# Reading an antibody interface on YhcF, one mutation at a time

The methionine that opens the target chain is usually the residue a binder designer ignores. Here it lies inside the binding site, at the head of a greasy strand of two isoleucines, beside a helix that carries both positive and negative charge. The target is YhcF, a DNA-binding transcriptional regulator of the GntR family, and the binder is an antibody Fv made of a heavy chain (VH) and a light chain (VL). Every structure and every outcome described here comes from computation; none was measured in a laboratory.

Target sequence: MIITLSGSAPPADQIHDQIHGLVSTGRLAADERLPSVRQLAKDLGVAPGTVGRAYRALEIEGVLVSRIGSGTRVGPTASTTTRPVLEAARVLVETSIQSGTSLDEAVRILRATWPTPPGTEV

Starting design: VH: QVQLVQSGAEVKKPGSSVKVSCKSSGGAFVFATFSWVRQAPGQGLDWMGGIKLVLDKIAYAQKFQGRVTISADIFSNTAYMELNSLTSEDTAVYFCARRNDHEDSYALAVWGQGTTVTVSS VL: QSALTQPPAVSGTPGQRVTISCSGSDSNIGSNDVNWYQQFPGTAPKLLIYSNNKRPSVVPDRFSGSKSGTSASLAISGLQSEDEAEYYCAASVGSVGLQVFGGGTQLTVL

Co-folded model of the target and the binder:
């Protein structure tokens, strides 16, 4: 699943977060062109305004840039996950699918496993 | 510029399976729509199935339902087609193809070079 | 048995205009866009016409498409020897880019 609108959050927020994740994981590389608002809305079965809101939020954050005549693209300074972290994530996804672990369960496991930041004291 | 490069020719025995790969470059893979089309020797074009990656939405031609599996790996930018329970009638060239992501059309704008699969005993 | 019917062969001489017909039904051509593909021997097909009558920028304007009712037509004006190829019509059906292909037409340039 690349974009899933099955959560309880507003669809625009779900689209925003998932495109941000695609950029962070390098699945959308710097300068890669996204579909038009209209095309992605048609594909996802949502109103064009919903996709437009997600795109504008990502532009305000500097993740996407828009230029007349060249459409909406991933910004040139977009941060990406390092290769070891990306590869570990890929293994987790494969293992989760093989074991029947849902996306929600996998995220819950990651959050529960994440260590407390160093320097937190009484 | 989108380009599609397919895996090499295969020789298979009846009853076995084949998995053909289609590596995509030059465009945003995660938004791609891929089709698999085959062509038996001296025959026309036969649509097997397709995948819309953004939704993980897959459709198969009724003729191939139950024998074909279409998938993709977003980490390697590669689409796959696996055909099971091969017979000599499955001898064909297998093509992957991609729509133009920036047009309101599902026409197959870019084609791979084709993968020859020969099924013989 | 193709759902779209094309003549198996057509021929013409250099400079002529030839047409290739494609007949279908309400459920394919009648309700959906028609595309045309060109295939030379031993090569992959190439998109020639999409959305009934639109041409990719790399395709010469002597190729044109049309659709009326349940039928579509590809016209080639100013026929050239390099136009000798197999031509397929297709209807785009459904939401994942299903292509319903015609049986193909071999064009011979005399």

Residues are numbered sequentially along each chain as shown, not by an antibody scheme.

The site has three parts. Target Met1, Ile2 and Ile3 form an oily edge. Target Arg27 to Ser36 form a loop that mixes Leu28, Leu34 and Pro35 with charged Glu32 and Arg33. Target Arg38 to Leu44 lie on a helix, where Lys42 and Asp43 put opposite charges side by side. In the starting model the heavy chain makes the contacts: CDR-H1 and CDR-H2 lean mostly on the oily surfaces, while CDR-H3 reaches toward the loop and the charged helix.

## 1. VH Y106D

Tyr106 sits in CDR-H3 and hydrogen-bonds to target Asp43. The mutation replaces this large aromatic residue with a small acidic one.

The mutant scores far above the starting design and becomes the best design so far. Asp106 itself makes no lasting contact, but its neighbors do: VH Asp101 now rests against target Pro35 and pairs backbone to backbone with Ser36, and the backbone of VH Ser105 hydrogen-bonds to Gln39. A negative charge near target Lys42 may also help, though this model shows no direct link between them.

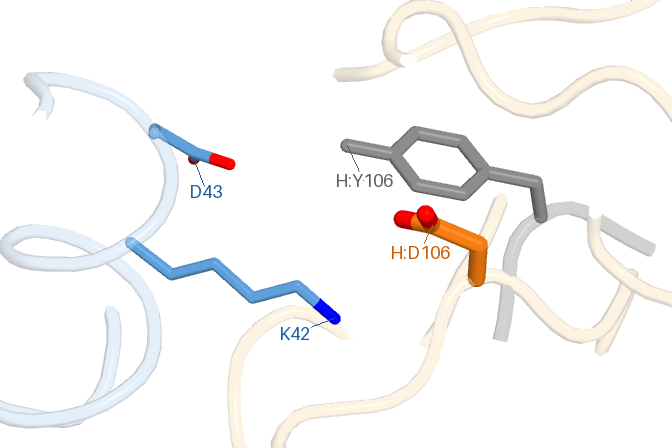
Close-up of VH Y106D with target Lys42 and Asp43; the old side chain is gray, the new one orange and the target residues blue. In every panel, a dashed line is a polar contact in that particular model; the text goes by what most predictions agree on, which may be fewer bonds.

## 2. VH T33V

Thr33 is in CDR-H1 and has no lasting contact with the target. Valine is similar in size but swaps the hydroxyl for a methyl group.

Predicted affinity is essentially unchanged, so the best design so far stays as it was. Val33 makes no lasting contact either, which fits a position that does not face the target directly.

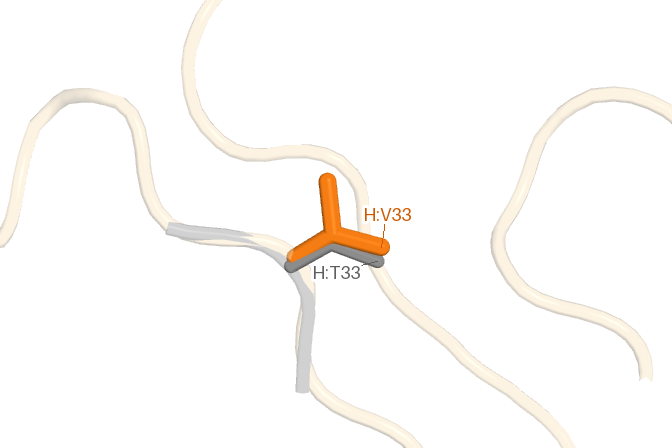
Close-up of VH T33V, where no target residue is close enough to be drawn.

## 3. VH T33V/D101N

This mutant pairs the same CDR-H1 mutation with one in CDR-H3. Asp101 lies against target Pro35 and shares a backbone-to-backbone hydrogen bond with Ser36; asparagine keeps its approximate size but removes the charge.

The mutant scores level with the best design so far, which is kept. Asn101 preserves both contacts, and VH Asp106 now forms a salt bridge with target Lys42. The charge at 101 seems to matter little here, as expected if the backbone does much of the work.

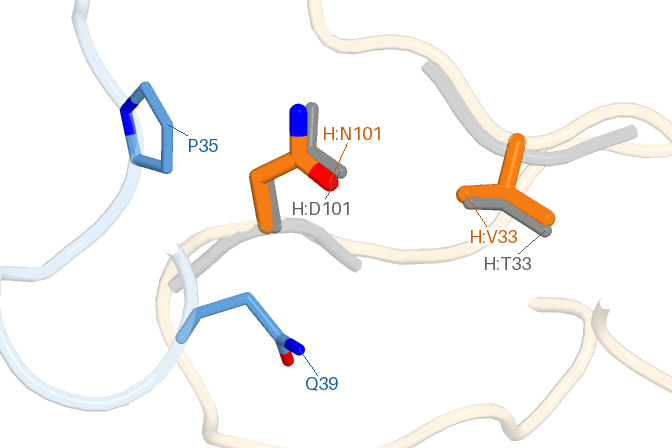
Close-up of VH T33V/D101N with target Pro35 and Gln39.

## 4. VH F31L

Phe31, in CDR-H1, nestles against target Leu28, Pro35 and Leu40, bridging the loop and the helix. Leucine is also hydrophobic, but smaller and not aromatic.

Predicted affinity decreases, and the mutation is not carried forward. Leu31 still meets Leu28 and Pro35 but no longer reaches Leu40. The likely reason is size: the smaller side chain covers less of the oily surface.

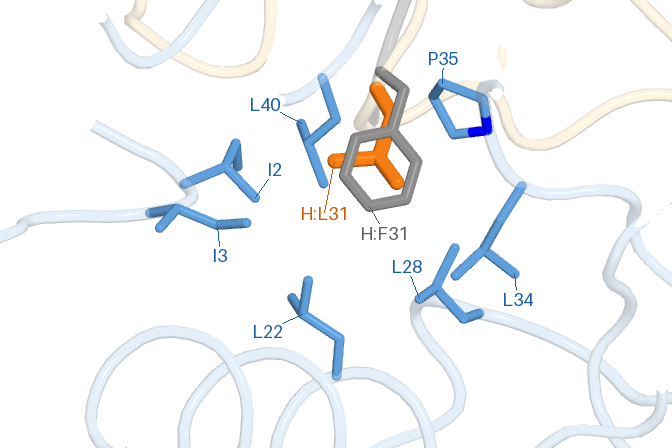
Close-up of VH F31L with target Ile2, Ile3, Leu22, Leu28, Leu34, Pro35 and Leu40.

## 5. VH V54Y/L55A

Both residues are in CDR-H2. Val54 pairs through its backbone with target Ile2 and Ile3 and lies against Ile3 and Leu44. Leu55 only grazes Met1, Ile3, Asp43 and Leu44. One mutation adds an aromatic ring, the other trims a side chain.

The mutant falls far below the best design so far, which remains in place. Tyr54 actually touches more side chains, adding Leu40 and Asp43, and hydrogen-bonds to Asp43. Yet its backbone bond to Ile2 is gone, and VH Asp101 loses both Pro35 and Ser36. VH Val30 and Phe31 pick up Leu22 and Leu34. The bulk of tyrosine may disturb the wider fit, but the two mutations are not separated here.

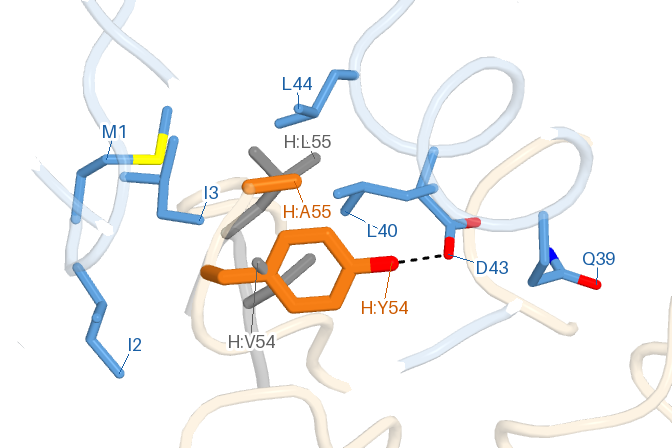
Close-up of VH V54Y/L55A with target Met1, Ile2, Ile3, Gln39, Leu40, Asp43 and Leu44.

## 6. VH D56E

Asp56, in CDR-H2, lightly brushes target Met1. Glutamate carries the same charge on a longer side chain.

The outcome is a near tie, and the best design so far does not change. Glu56 reaches further: its side chain hydrogen-bonds to the backbone of Met1 and rests against that residue. The extra contact brings no clear predicted gain, and the model does not show why.

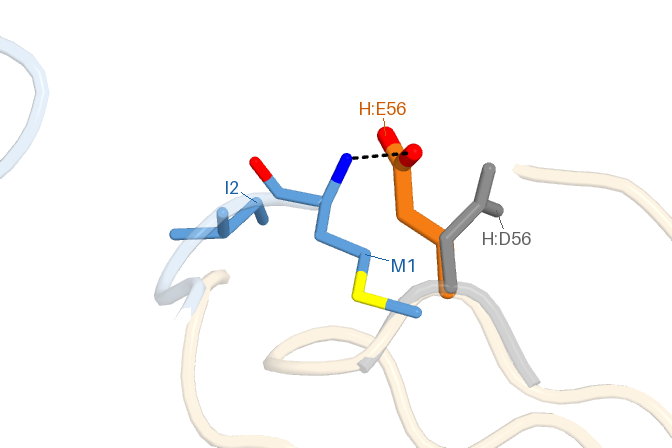
Close-up of VH D56E with target Met1 and Ile2.

## 7. VH R99N/D104Y

Both mutations fall in CDR-H3. Arg99 lies along target Gln39 and forms a salt bridge with Asp43, while the backbone of Asp104 hydrogen-bonds to Gln39. Asparagine shortens the first side chain and removes its charge; tyrosine makes the second large and aromatic.

This mutant scores below the best design so far and is set aside. Asn99 has no lasting contact, whereas Tyr104 settles against Pro35 and Gln39. Elsewhere, VH Asp101 loses Pro35 and Ser36, VH Val54 loses Leu44, and VH Val30 and Phe75 gain Leu22 and Leu86. Losing the positive partner of Asp43 is a plausible cost, but the pair of mutations cannot be untangled.

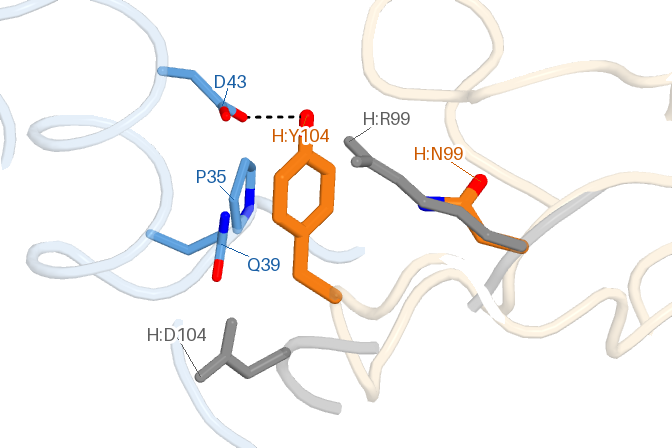
Close-up of VH R99N/D104Y with target Pro35, Gln39 and Asp43, the old binder laid onto the new pose.

## 8. VH V54M/R99L/H102S

Val54 and Arg99 have the contacts already described: the Ile2–Ile3 edge and Leu44 for one, Gln39 and Asp43 for the other. His102, in CDR-H3, touches target Arg33 and Pro35 and hydrogen-bonds to Arg33 and to the backbone of Leu34. The replacements are a longer hydrophobic residue, an uncharged one and a small polar one.

Predicted affinity decreases, leaving the best design so far untouched. Met54 gains Leu40 and Asp43 but keeps only the backbone bond to Ile2. Leu99 makes no lasting contact, and Ser102 keeps only Arg33. VH Phe31 loses Leu40, and VH Asp101 again loses Pro35 and Ser36, while VH Leu55 gains Met1 and Asp43 and Asp104 gains Ser36. The lost charge at 99 may contribute, though no single mutation can be blamed.

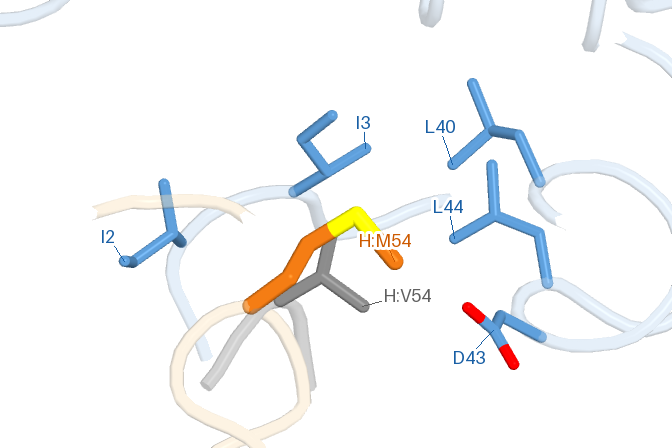
Close-up of VH V54M with target Ile2, Ile3, Leu40, Asp43 and Leu44.

## 9. VH K52M/VL L98R

Lys52, in CDR-H2, lies against target Asp43 and forms a salt bridge with it. Methionine is of similar length but uncharged. On the other chain, Leu98 of CDR-L3 has no lasting target contact, and arginine gives it a positive charge.

The mutant scores above the best design so far and takes its place, carrying both mutations forward along with Y106D. Met52 still rests against Asp43, VL Arg98 touches nothing lasting, and VH Asp106 gains a salt bridge with Lys42. Since VH Arg99 still pairs with Asp43, the charge of Lys52 may be dispensable; how the gain divides between the chains is unknown.

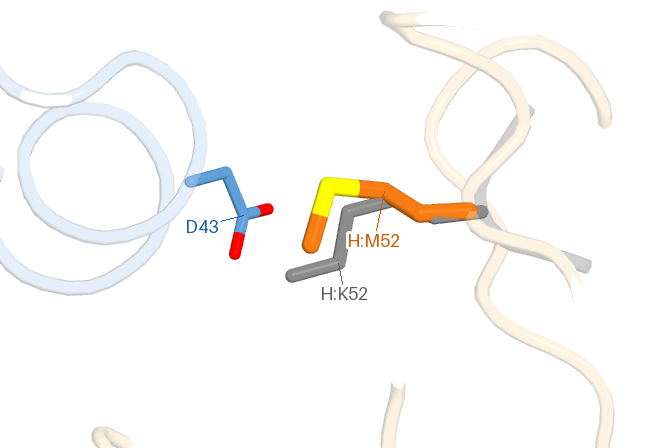
Close-up of VH K52M with target Asp43.

## 10. VH E103N

Glu103, in CDR-H3, skims target Ser36 and Gln39. Asparagine is shorter and neutral.

Nothing much moves in the prediction, and the best design so far stands. Asn103 makes no lasting contact, while neighboring VH Asp104 gains a hydrogen bond to Ser36 and a contact with Arg38. A residue that contributes so little contact is probably easy to replace.

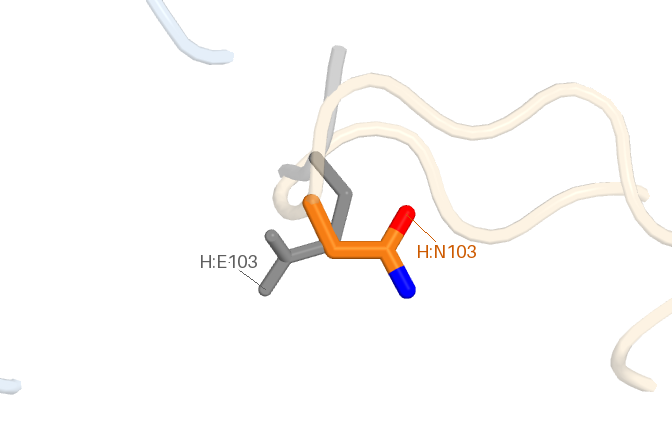
Close-up of VH E103N, where no target residue is close enough to be drawn.

## 11. VH V54W

Here Val54 changes alone. It still pairs with the backbones of target Ile2 and Ile3 and lies against Ile3 and Leu44; tryptophan is the largest side chain available.

Predicted affinity decreases sharply, and the mutation is dropped. Trp54 reaches Leu40 but loses Leu44 and the backbone bond to Ile2. VH Phe31 loses Ile3 and Leu40, while VH Val30 and Leu55 gain Leu22 and Asp43. The likely problem is bulk, which a larger hydrophobic surface does not repay.

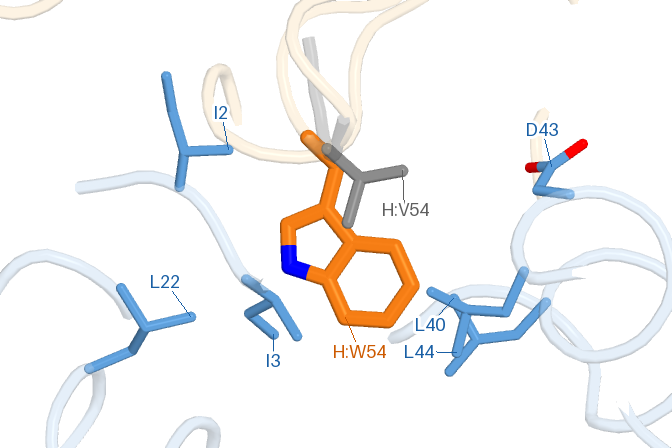
Close-up of VH V54W with target Ile2, Ile3, Leu22, Leu40, Asp43 and Leu44.

## 12. VH A28R

Ala28, in CDR-H1, comes just within reach of target Leu28, Glu32 and Arg33. Arginine is much longer and positively charged.

The mutant scores far below the best design so far, which is retained. The model no longer settles on a trustworthy binding arrangement, so there are no new contacts to interpret. Size, or repulsion from Arg33, could be responsible.

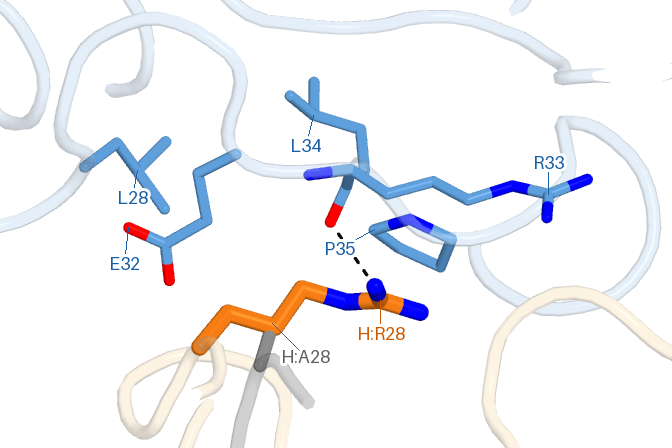
Close-up of VH A28R with target Leu28, Glu32, Arg33, Leu34 and Pro35.

## 13. VH L55I/D101E/D104Y

Leu55, in CDR-H2, rests against target Leu44. In CDR-H3, Asp101 holds Pro35 and the backbone of Ser36, and Asp104 forms a salt bridge with Lys42. The mutations reshape one hydrophobic residue, lengthen one acid and exchange the other for an aromatic ring.

Predicted affinity increases, and all three mutations join the best design so far. Ile55 only skims its surroundings, and Glu101 keeps both of its predecessor's contacts. Tyr104 gives up the salt bridge but spreads over Arg38, Gln39 and Lys42. VH Phe31 loses Ile3. The broad surface of tyrosine may suit this stretch of helix, but the gain belongs to the trio.

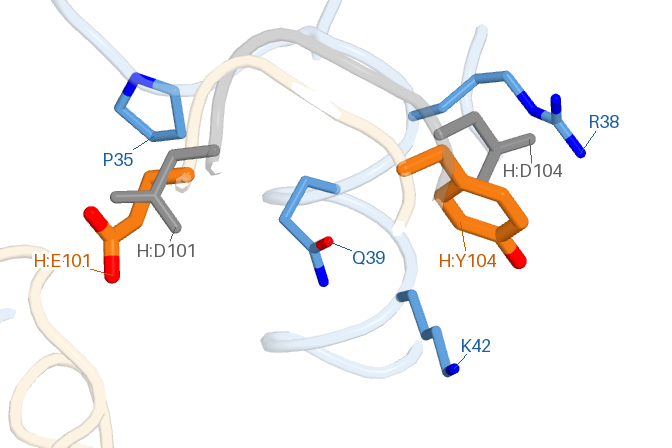
Close-up of VH D101E/D104Y with target Pro35, Arg38, Gln39 and Lys42.

## 14. VH M52T/R99Q

Met52 lies against target Asp43, and Arg99 touches Gln39 while forming a salt bridge with Asp43. Threonine is shorter than methionine; glutamine is polar but uncharged.

The mutant lands far below the best design so far and is not adopted. Thr52 and Gln99 merely graze Asp43 and Gln39. VH Ile74 loses Ile2 and the backbone of Ser105 loses Gln39, while VH Phe75 gains Arg90. Weaker engagement of Asp43 from both sides is a reasonable explanation, with the shares unresolved.

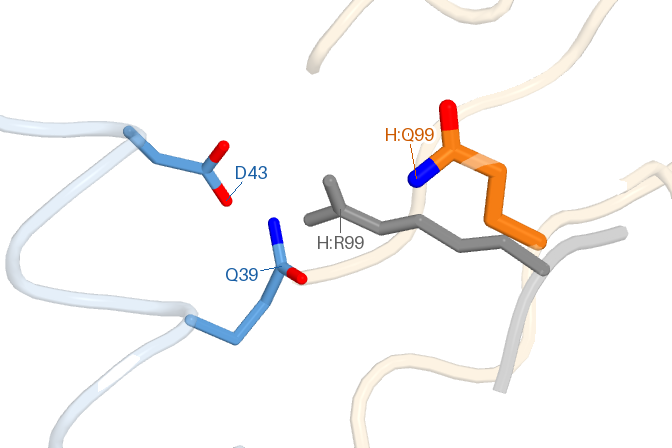
Close-up of VH R99Q with target Gln39 and Asp43.

## The final design

The overall best is the mutant from trial 13. It carries VH K52M, L55I, D101E, D104Y and Y106D with VL L98R, and it scores far above the starting design in the predictions.

Final design: VH: QVQLVQSGAEVKKPGSSVKVSCKSSGGAFVFATFSWVRQAPGQGLDWMGGIMLVIDKIAYAQKFQGRVTISADIFSNTAYMELNSLTSEDTAVYFCARRNEHEYSDALAVWGQGTTVTVSS VL: QSALTQPPAVSGTPGQRVTISCSGSDSNIGSNDVNWYQQFPGTAPKLLIYSNNKRPSVVPDRFSGSKSGTSASLAISGLQSEDEAEYYCAASVGSVGRQVFGGGTQLTVL

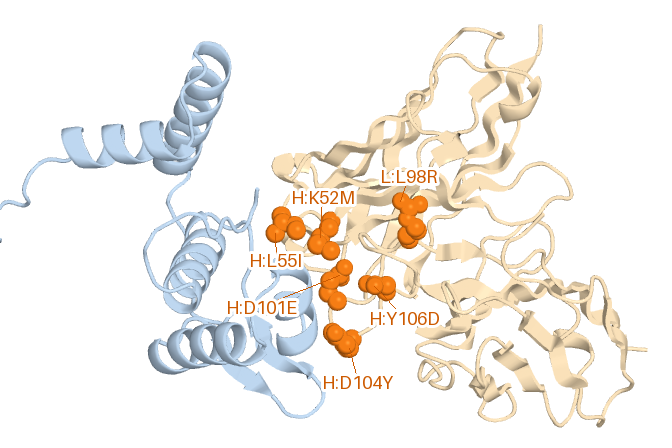
The whole final complex, with the target in pale blue, the binder in pale orange and the side chains that differ from the start as orange spheres.

## What this target wants from a binder

The predictions favor a heavy chain that covers the oily surfaces snugly and meets the helix with matched charge. In CDR-H1, an aromatic residue at 31 suits target Leu28, Pro35 and Leu40 better than leucine does. Position 28 should stay small, since arginine there does badly.

In CDR-H2, compact valine at 54 is favored beside Ile2, Ile3 and Leu44. Tryptophan alone is much worse, and the mutants with tyrosine or methionine also lose, though other changes accompany them. Methionine at 52 works against Asp43 without a charge of its own.

In CDR-H3, arginine at 99 is the positive partner for Asp43. All three mutants that replace it score lower, always alongside other mutations, so keeping it is prudent rather than proven. Aspartate at 106 is clearly favored over tyrosine and can pair with Lys42. Tyrosine at 104 belongs to one mutant that gains and one that loses, the latter without Arg99, so its value may depend on its companions. Position 101 tolerates several polar side chains as long as its contacts with Pro35 and Ser36 survive.

The main things to avoid are bulk at 28 or 54 and leaving Asp43 without a firm partner. More contacts alone are no guarantee: some mutants gain them and still score no better.